# Designing a minibinder against FlgB

The target is FlgB from Buchnera aphidicola, a rod protein of the flagellar basal body. The sequence used here may cover only one domain.

Target sequence: MFVFGFEQQLQMKQEILNLRSLEEELIASNIANVNTKNYKSRHINFTNELNKIKLKNSTKEMFLESKKTSDKHFSFNIQNNMVQPSIYISNSNVDQNGNTVNMNQERMKFVKNSLKYQEEIALLNKEIKNINLVI

The site is mostly helical. One stretch runs from FlgB's Glu24 through Ile31 into a loop containing Val34, and the other runs from Met103 to Gln118. The binder, 66 residues long, faces them with its first two helices.

Starting binder: DRPLSEDELAQIEVVVALVEEGKFQEELARSIVKKMSPKAKEEALKIVEREGPPEAAEMLRKILEN

Co-folded model of the target and the binder:
Amino acid sequence: MFVFGFEQQLQMKQEILNLRSLEEELIASNIANVNTKNYKSRHINFTNELNKIKLKNSTKEMFLESKKTSDKHFSFNIQNNMVQPSIYISNSNVDQNGNTVNMNQERMKFVKNSLKYQEEIALLNKEIKNINLVI
Amino acid sequence: DRPLSEDELAQIEVVVALVEEGKFQEELARSIVKKMSPKAKEEALKIVEREGPPEAAEMLRKILEN
């Protein structure tokens, strides 16, 4: 059981980490442009994007159990499994410069995303260690 | 000297955190530093040189040389 699903769990963890990297990039861009005239802050709905990843991986797990299919080893970029996040632009709370960056919000998002990223890495390392103990 | 704005302080805080996380975050730190005021750049470097690991200070100096 654990060995059968391990590759799928690693792929999902990688997709989640990639999503957190994108979130960090958007946060950094918003923070850099806090004083840029007419800049509109860019965001993802992290909860919705995370749910897309989880749903996709649940459907693939059911498919793999009923039909044995293994993708050939491509690079990290497995095209048929990649989630393409939806990035949206905020038009709310426009300041005098036409800028929508909320610096307090971006600071809070940065801290939360960084902590979650470290947590996900620690959990991944623990799972790898547990597999080595079983095998 | 004028006091740093709240926005400048927030940019400094994030840049310091990014350079201390290491080379994976260098491009993100660079993207913020490019938009920072000279005063904020100076303060970020002082903080990292005083309190951070030497490799973080070297990274920030490298970013500032551009």

Every structure and outcome here comes from computation, and none from measurement. Each mutant alters the binder and is compared with the running best, which at first is the starting design.

## The early turns of helix 1

What happens when the binder's Gln11 is cut back to alanine in Q11A? The mutant ranks far lower, and the model cannot place it reliably on FlgB. Glutamine lies against the target's Ile31 and hydrogen-bonds to its backbone. A methyl group has neither that reach nor a polar tip, which probably explains the drop.

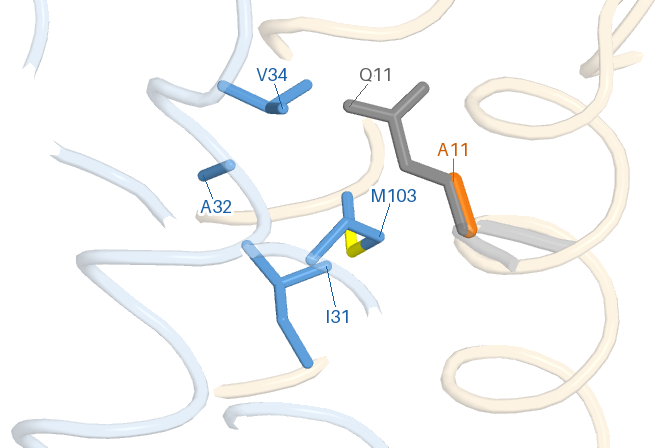
Q11A overlaid on the earlier pose near Ile31 and Val34, with the old side chain gray, the new one orange and target residues blue. In every panel, a dashed line is a polar contact in that particular model; only those that persist from model to model count as bonds in the text.

What about D7E, one turn earlier? It brings a large predicted loss, with no dependable binding arrangement. The binder's Asp7 rests against Val34 in the target's loop. Glutamate keeps the charge and adds a methylene, so length or shape seems to matter here.

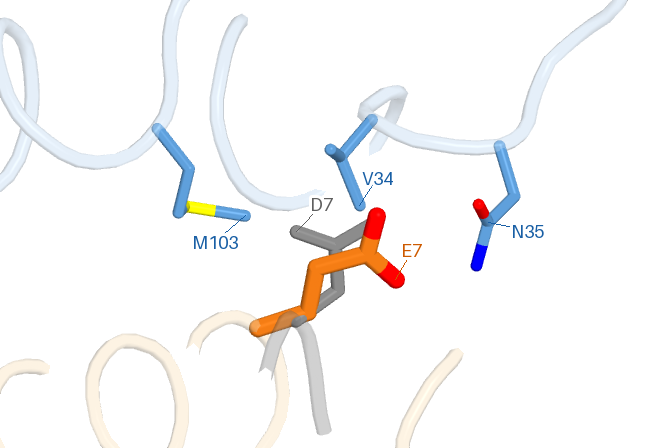
D7E beside the target's Val34, Asn35 and Met103.

## Along helix 2

How does K35A fare? It is predicted to weaken binding. Alanine still touches the target's Ala32, as lysine does, but the binder's Ile32 loses its own contact with that residue. The long lysine may help seat this part of the helix.

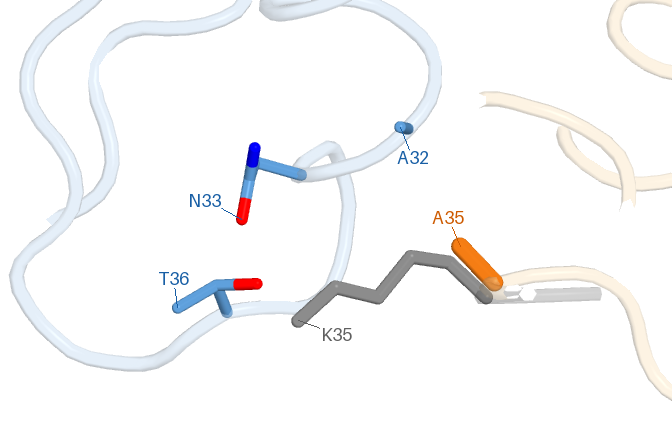
K35A near the target's Ala32, Asn33 and Thr36.

What does I32V do a turn away? Predicted affinity is much lower, and the mutant's position on the target becomes uncertain. The binder's Ile32 covers a nonpolar patch made of FlgB's Ala28, Ile31 and Ala32. Valine is just one carbon smaller, but target alanines offer little bulk, so the binder may need isoleucine's full reach.

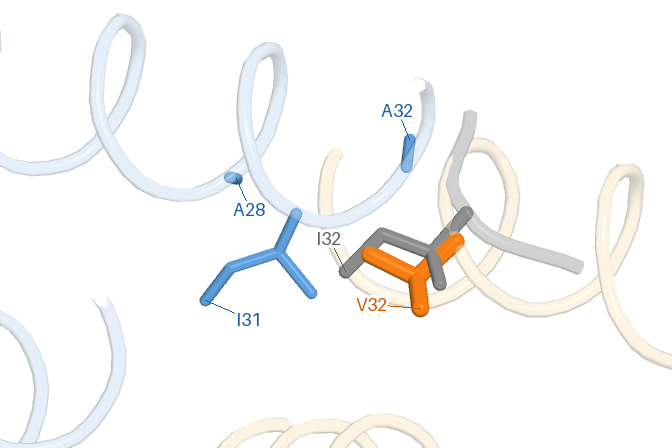
I32V opposite the target's Ala28, Ile31 and Ala32.

And if a charge is reversed, as in E27R? This mutant ranks higher. The binder's Glu27 has no persistent partner on FlgB, whereas arginine forms a salt bridge with the target's Glu25. Replacing an acid with a long, basic side chain plausibly suits this acidic edge of the site. E27R is carried forward into the running best.

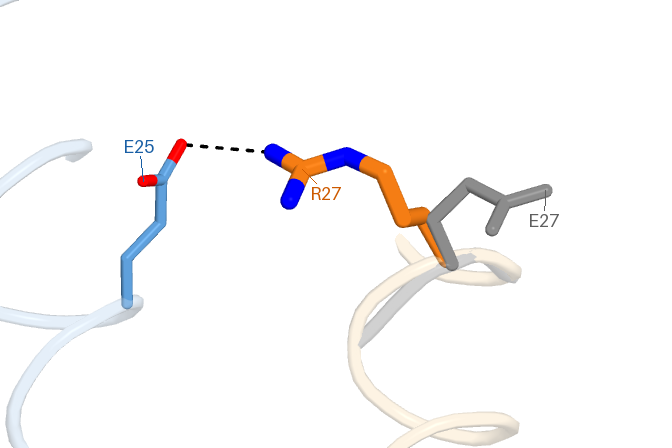
E27R with the target's Glu25.

Next door, what comes of L28Q? The predicted effect is negative. Glutamine meets the same target residues as leucine: Glu24, Glu25 and Ala28. Elsewhere, the binder's Leu18 gains contact with Glu24, while its Ile32 parts from Ala32. Leucine may be the better cover for Ala28 and the carbon stems of the glutamates, since acidic residues have nonpolar surface too.

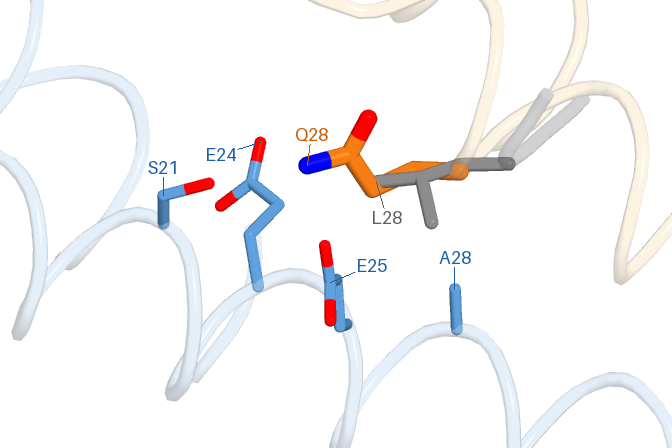
L28Q among the target's Glu24, Glu25 and Ala28.

## Across both helices

Back on helix 1, how does A10E compare? Its predicted affinity is far lower, and no trustworthy complex emerges. The binder's Ala10 sits against the target's Met103 and Arg107. A glutamate might be expected to pair with that arginine, but it apparently lacks room, and the binder's Glu13 already provides a salt bridge there.

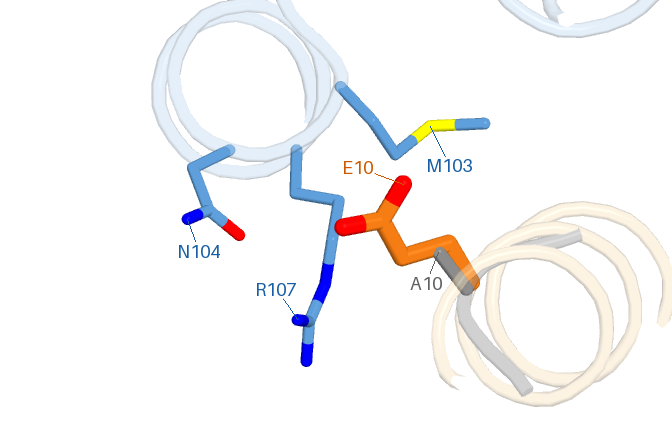
A10E overlaid on the earlier pose near the target's Met103, Asn104 and Arg107.

Does the neutral A10N behave differently? It too ranks far lower, without a reliable placement. Asparagine is shorter than glutamate and uncharged, so charge alone cannot explain both results. Each is larger and more polar than alanine, which suggests a tight space against the target's Met103 and Arg107.

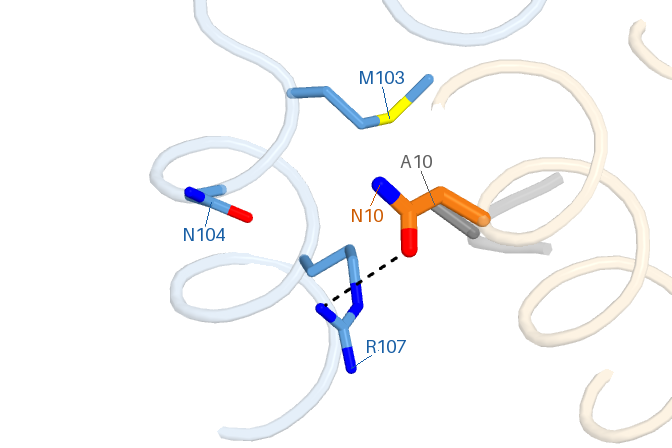
A10N facing the target's Met103, Asn104 and Arg107.

What follows from putting a ring on helix 2 with I32F? The result is a large predicted loss, and the model is unsure where the binder sits. Phenylalanine is hydrophobic but may be too bulky for the patch at the target's Ala28, Ile31 and Ala32. Together with the valine result, this points to a need for isoleucine's particular size and shape.

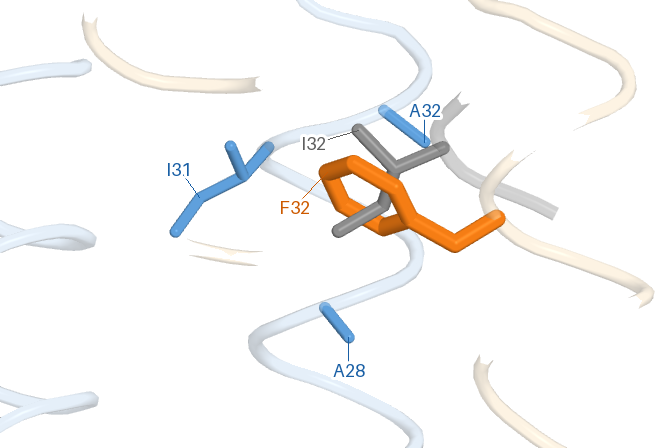
I32F at the target's Ala28, Ile31 and Ala32.

How does L18N, late in helix 1, turn out? It is predicted to weaken binding sharply, leaving the docking in doubt. The binder's Leu18 leans on the target's Phe110. Asparagine has a similar branched outline, but its amide prefers water or hydrogen-bond partners and is probably a poor cover for the ring.

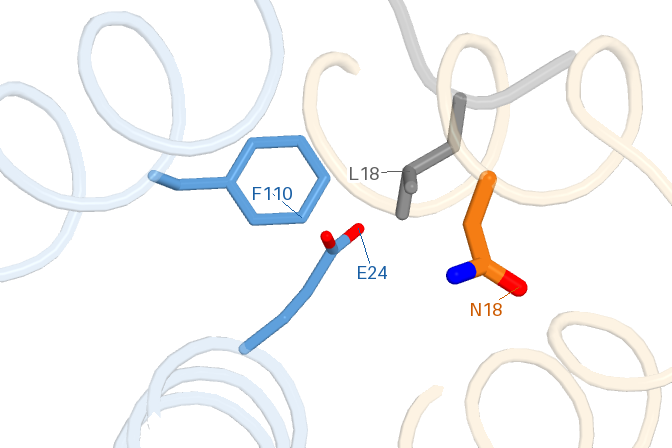
L18N near the target's Glu24 and Phe110.

What is the effect of A17I, one residue earlier? The mutant ranks lower. Both alanine and isoleucine touch the target's Phe110, so the contacts do not explain the difference. Crowding is possible, as is the weaker helix preference of a side chain that branches close to the backbone.

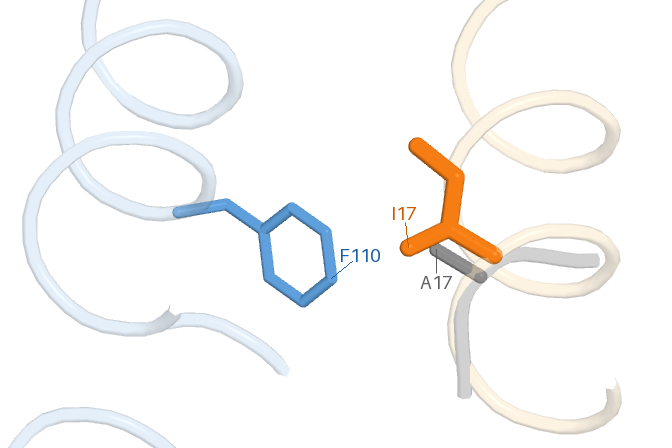
A17I beside the target's Phe110.

## The middle of helix 1

Returning to the binder's Gln11, what does Q11F bring? The predicted effect is strongly negative, with no credible fit to FlgB. Phenylalanine offers ample nonpolar surface but cannot make glutamine's hydrogen bond to the backbone of the target's Ile31. Its rigid ring may also be hard to accommodate.

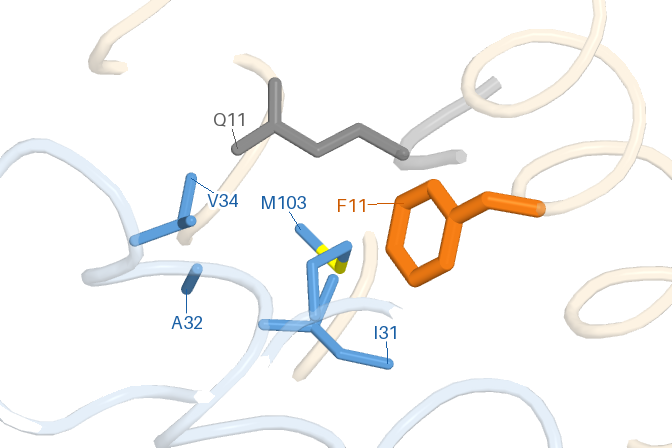
Q11F overlaid on the earlier pose near the target's Ile31, Val34 and Met103.

Where does V14Y land? It ranks far below the running best, and its binding geometry is unresolved. The binder's Val14 touches both Ile31 and Phe110 of the target, bridging the two stretches of the site. A tyrosine in that space would probably hold the proteins apart.

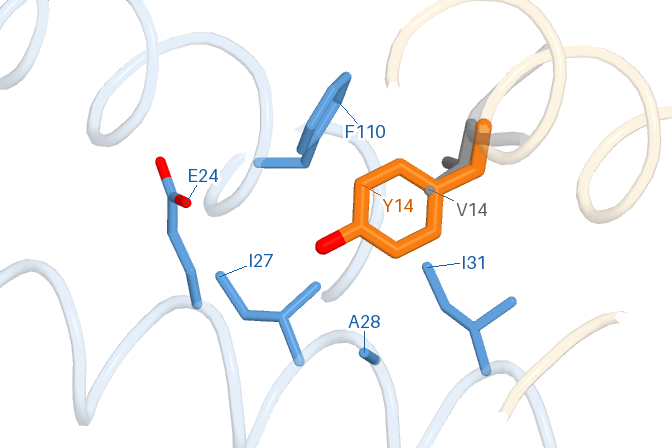
V14Y among the target's Ala28, Ile31 and Phe110.

What about a flexible side chain, with Q11M? Predicted affinity is lower. The hydrogen bond to the target's Ile31 disappears, and methionine touches the target's Met103 instead. The binder's Asp7 also reaches Met103, its Phe24 meets Tyr117, and its Gln25 hydrogen-bonds to Glu24. Methionine's glutamine-like length may preserve a fit, but these added contacts evidently do not make up for the change.

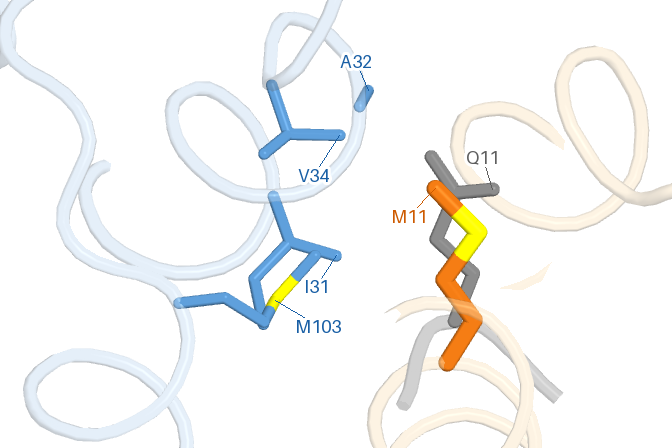
Q11M near the target's Ile31, Val34 and Met103.

And with a hydroxyl at that position, how does Q11S do? It gives a large predicted loss and cannot be positioned with confidence. Serine can donate a hydrogen bond but is probably too short to reach the backbone of the target's Ile31. The replacements at this position together suggest that both glutamine's length and its amide matter.

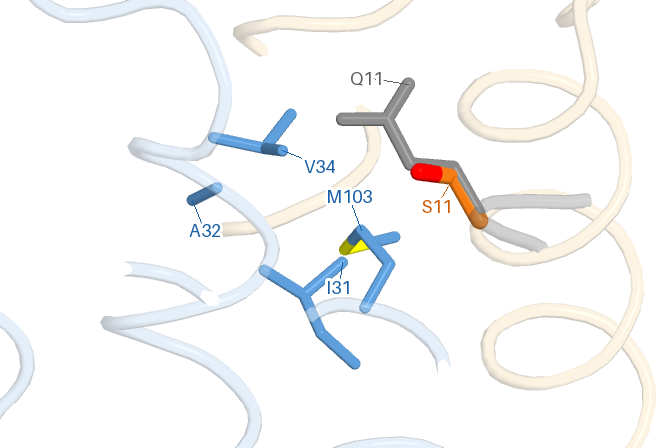
Q11S opposite the target's Ile31, Ala32 and Val34.

What happens when A10G removes a side chain altogether? The mutation is predicted to strengthen binding. Glycine only grazes the target's Met103 and Arg107, while the binder's Gln11 regains the close contact with Ile31 that it had in the starting design. Although glycine usually destabilizes helices, losing the methyl may let this one settle closer, consistent with the losses for glutamate and asparagine. A10G joins E27R in the running best.

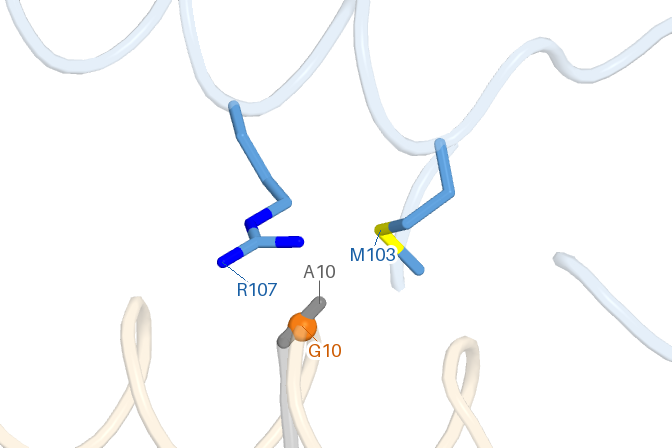
A10G facing the target's Met103 and Arg107.

## The start of helix 2

How does F24P affect the design? The ranking is essentially unchanged. The binder's Phe24 only brushes the target's Tyr117 and Gln118, and proline makes no lasting contact. The binder's Glu21 also loses a hydrogen bond to the target's Ser114. Both interactions may be peripheral, and proline is often tolerated at the start of a helix. The running best keeps Phe24.

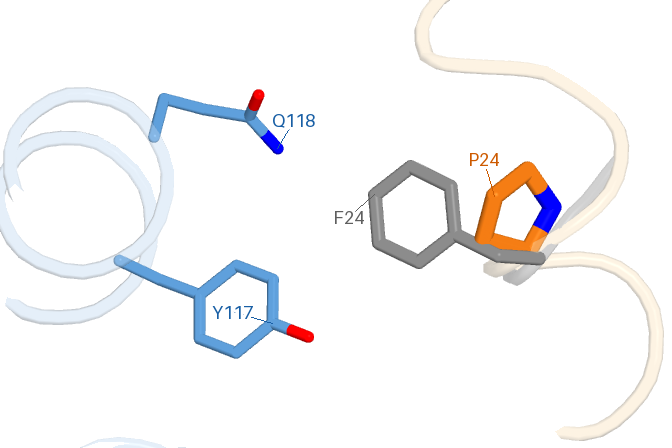
F24P near the target's Tyr117 and Gln118.

## The resulting interface

The best design overall carries A10G+E27R. It ranks far higher than the starting design, and its interface is predicted with confidence.

Final binder: DRPLSEDELGQIEVVVALVEEGKFQERLARSIVKKMSPKAKEEALKIVEREGPPEAAEMLRKILEN

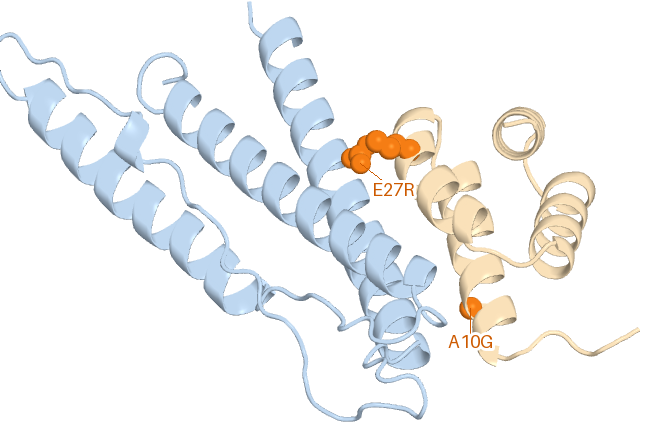
The final complex, with FlgB pale blue, the binder pale orange and the mutated positions shown as orange spheres.

The predictions favor a closely fitted nonpolar center. The binder's Val14 spans the target's Ile31 and Phe110, with Ala17 and Leu18 also against that ring. On helix 2, Leu28 and Ile32 cover the surface around the target's Ala28. These positions appear to need aliphatic side chains of well-matched size, while position 10 does best with glycine.

Around that center, the predictions favor polar side chains with the right reach. The binder's Gln11 bonds to the backbone of FlgB's Ile31, the short Asp7 sits against Val34, Lys35 touches Ala32 and bonds to Asn33, and Arg27 pairs with Glu25. The binder's Glu13 pairs with the target's Arg107, though no mutant tests its contribution.

The predictions argue against extra bulk at binder positions 10, 14, 17 and 32, amides in place of Leu18 or Leu28, lengthening Asp7, trimming Ile32 or Lys35, and replacing Gln11.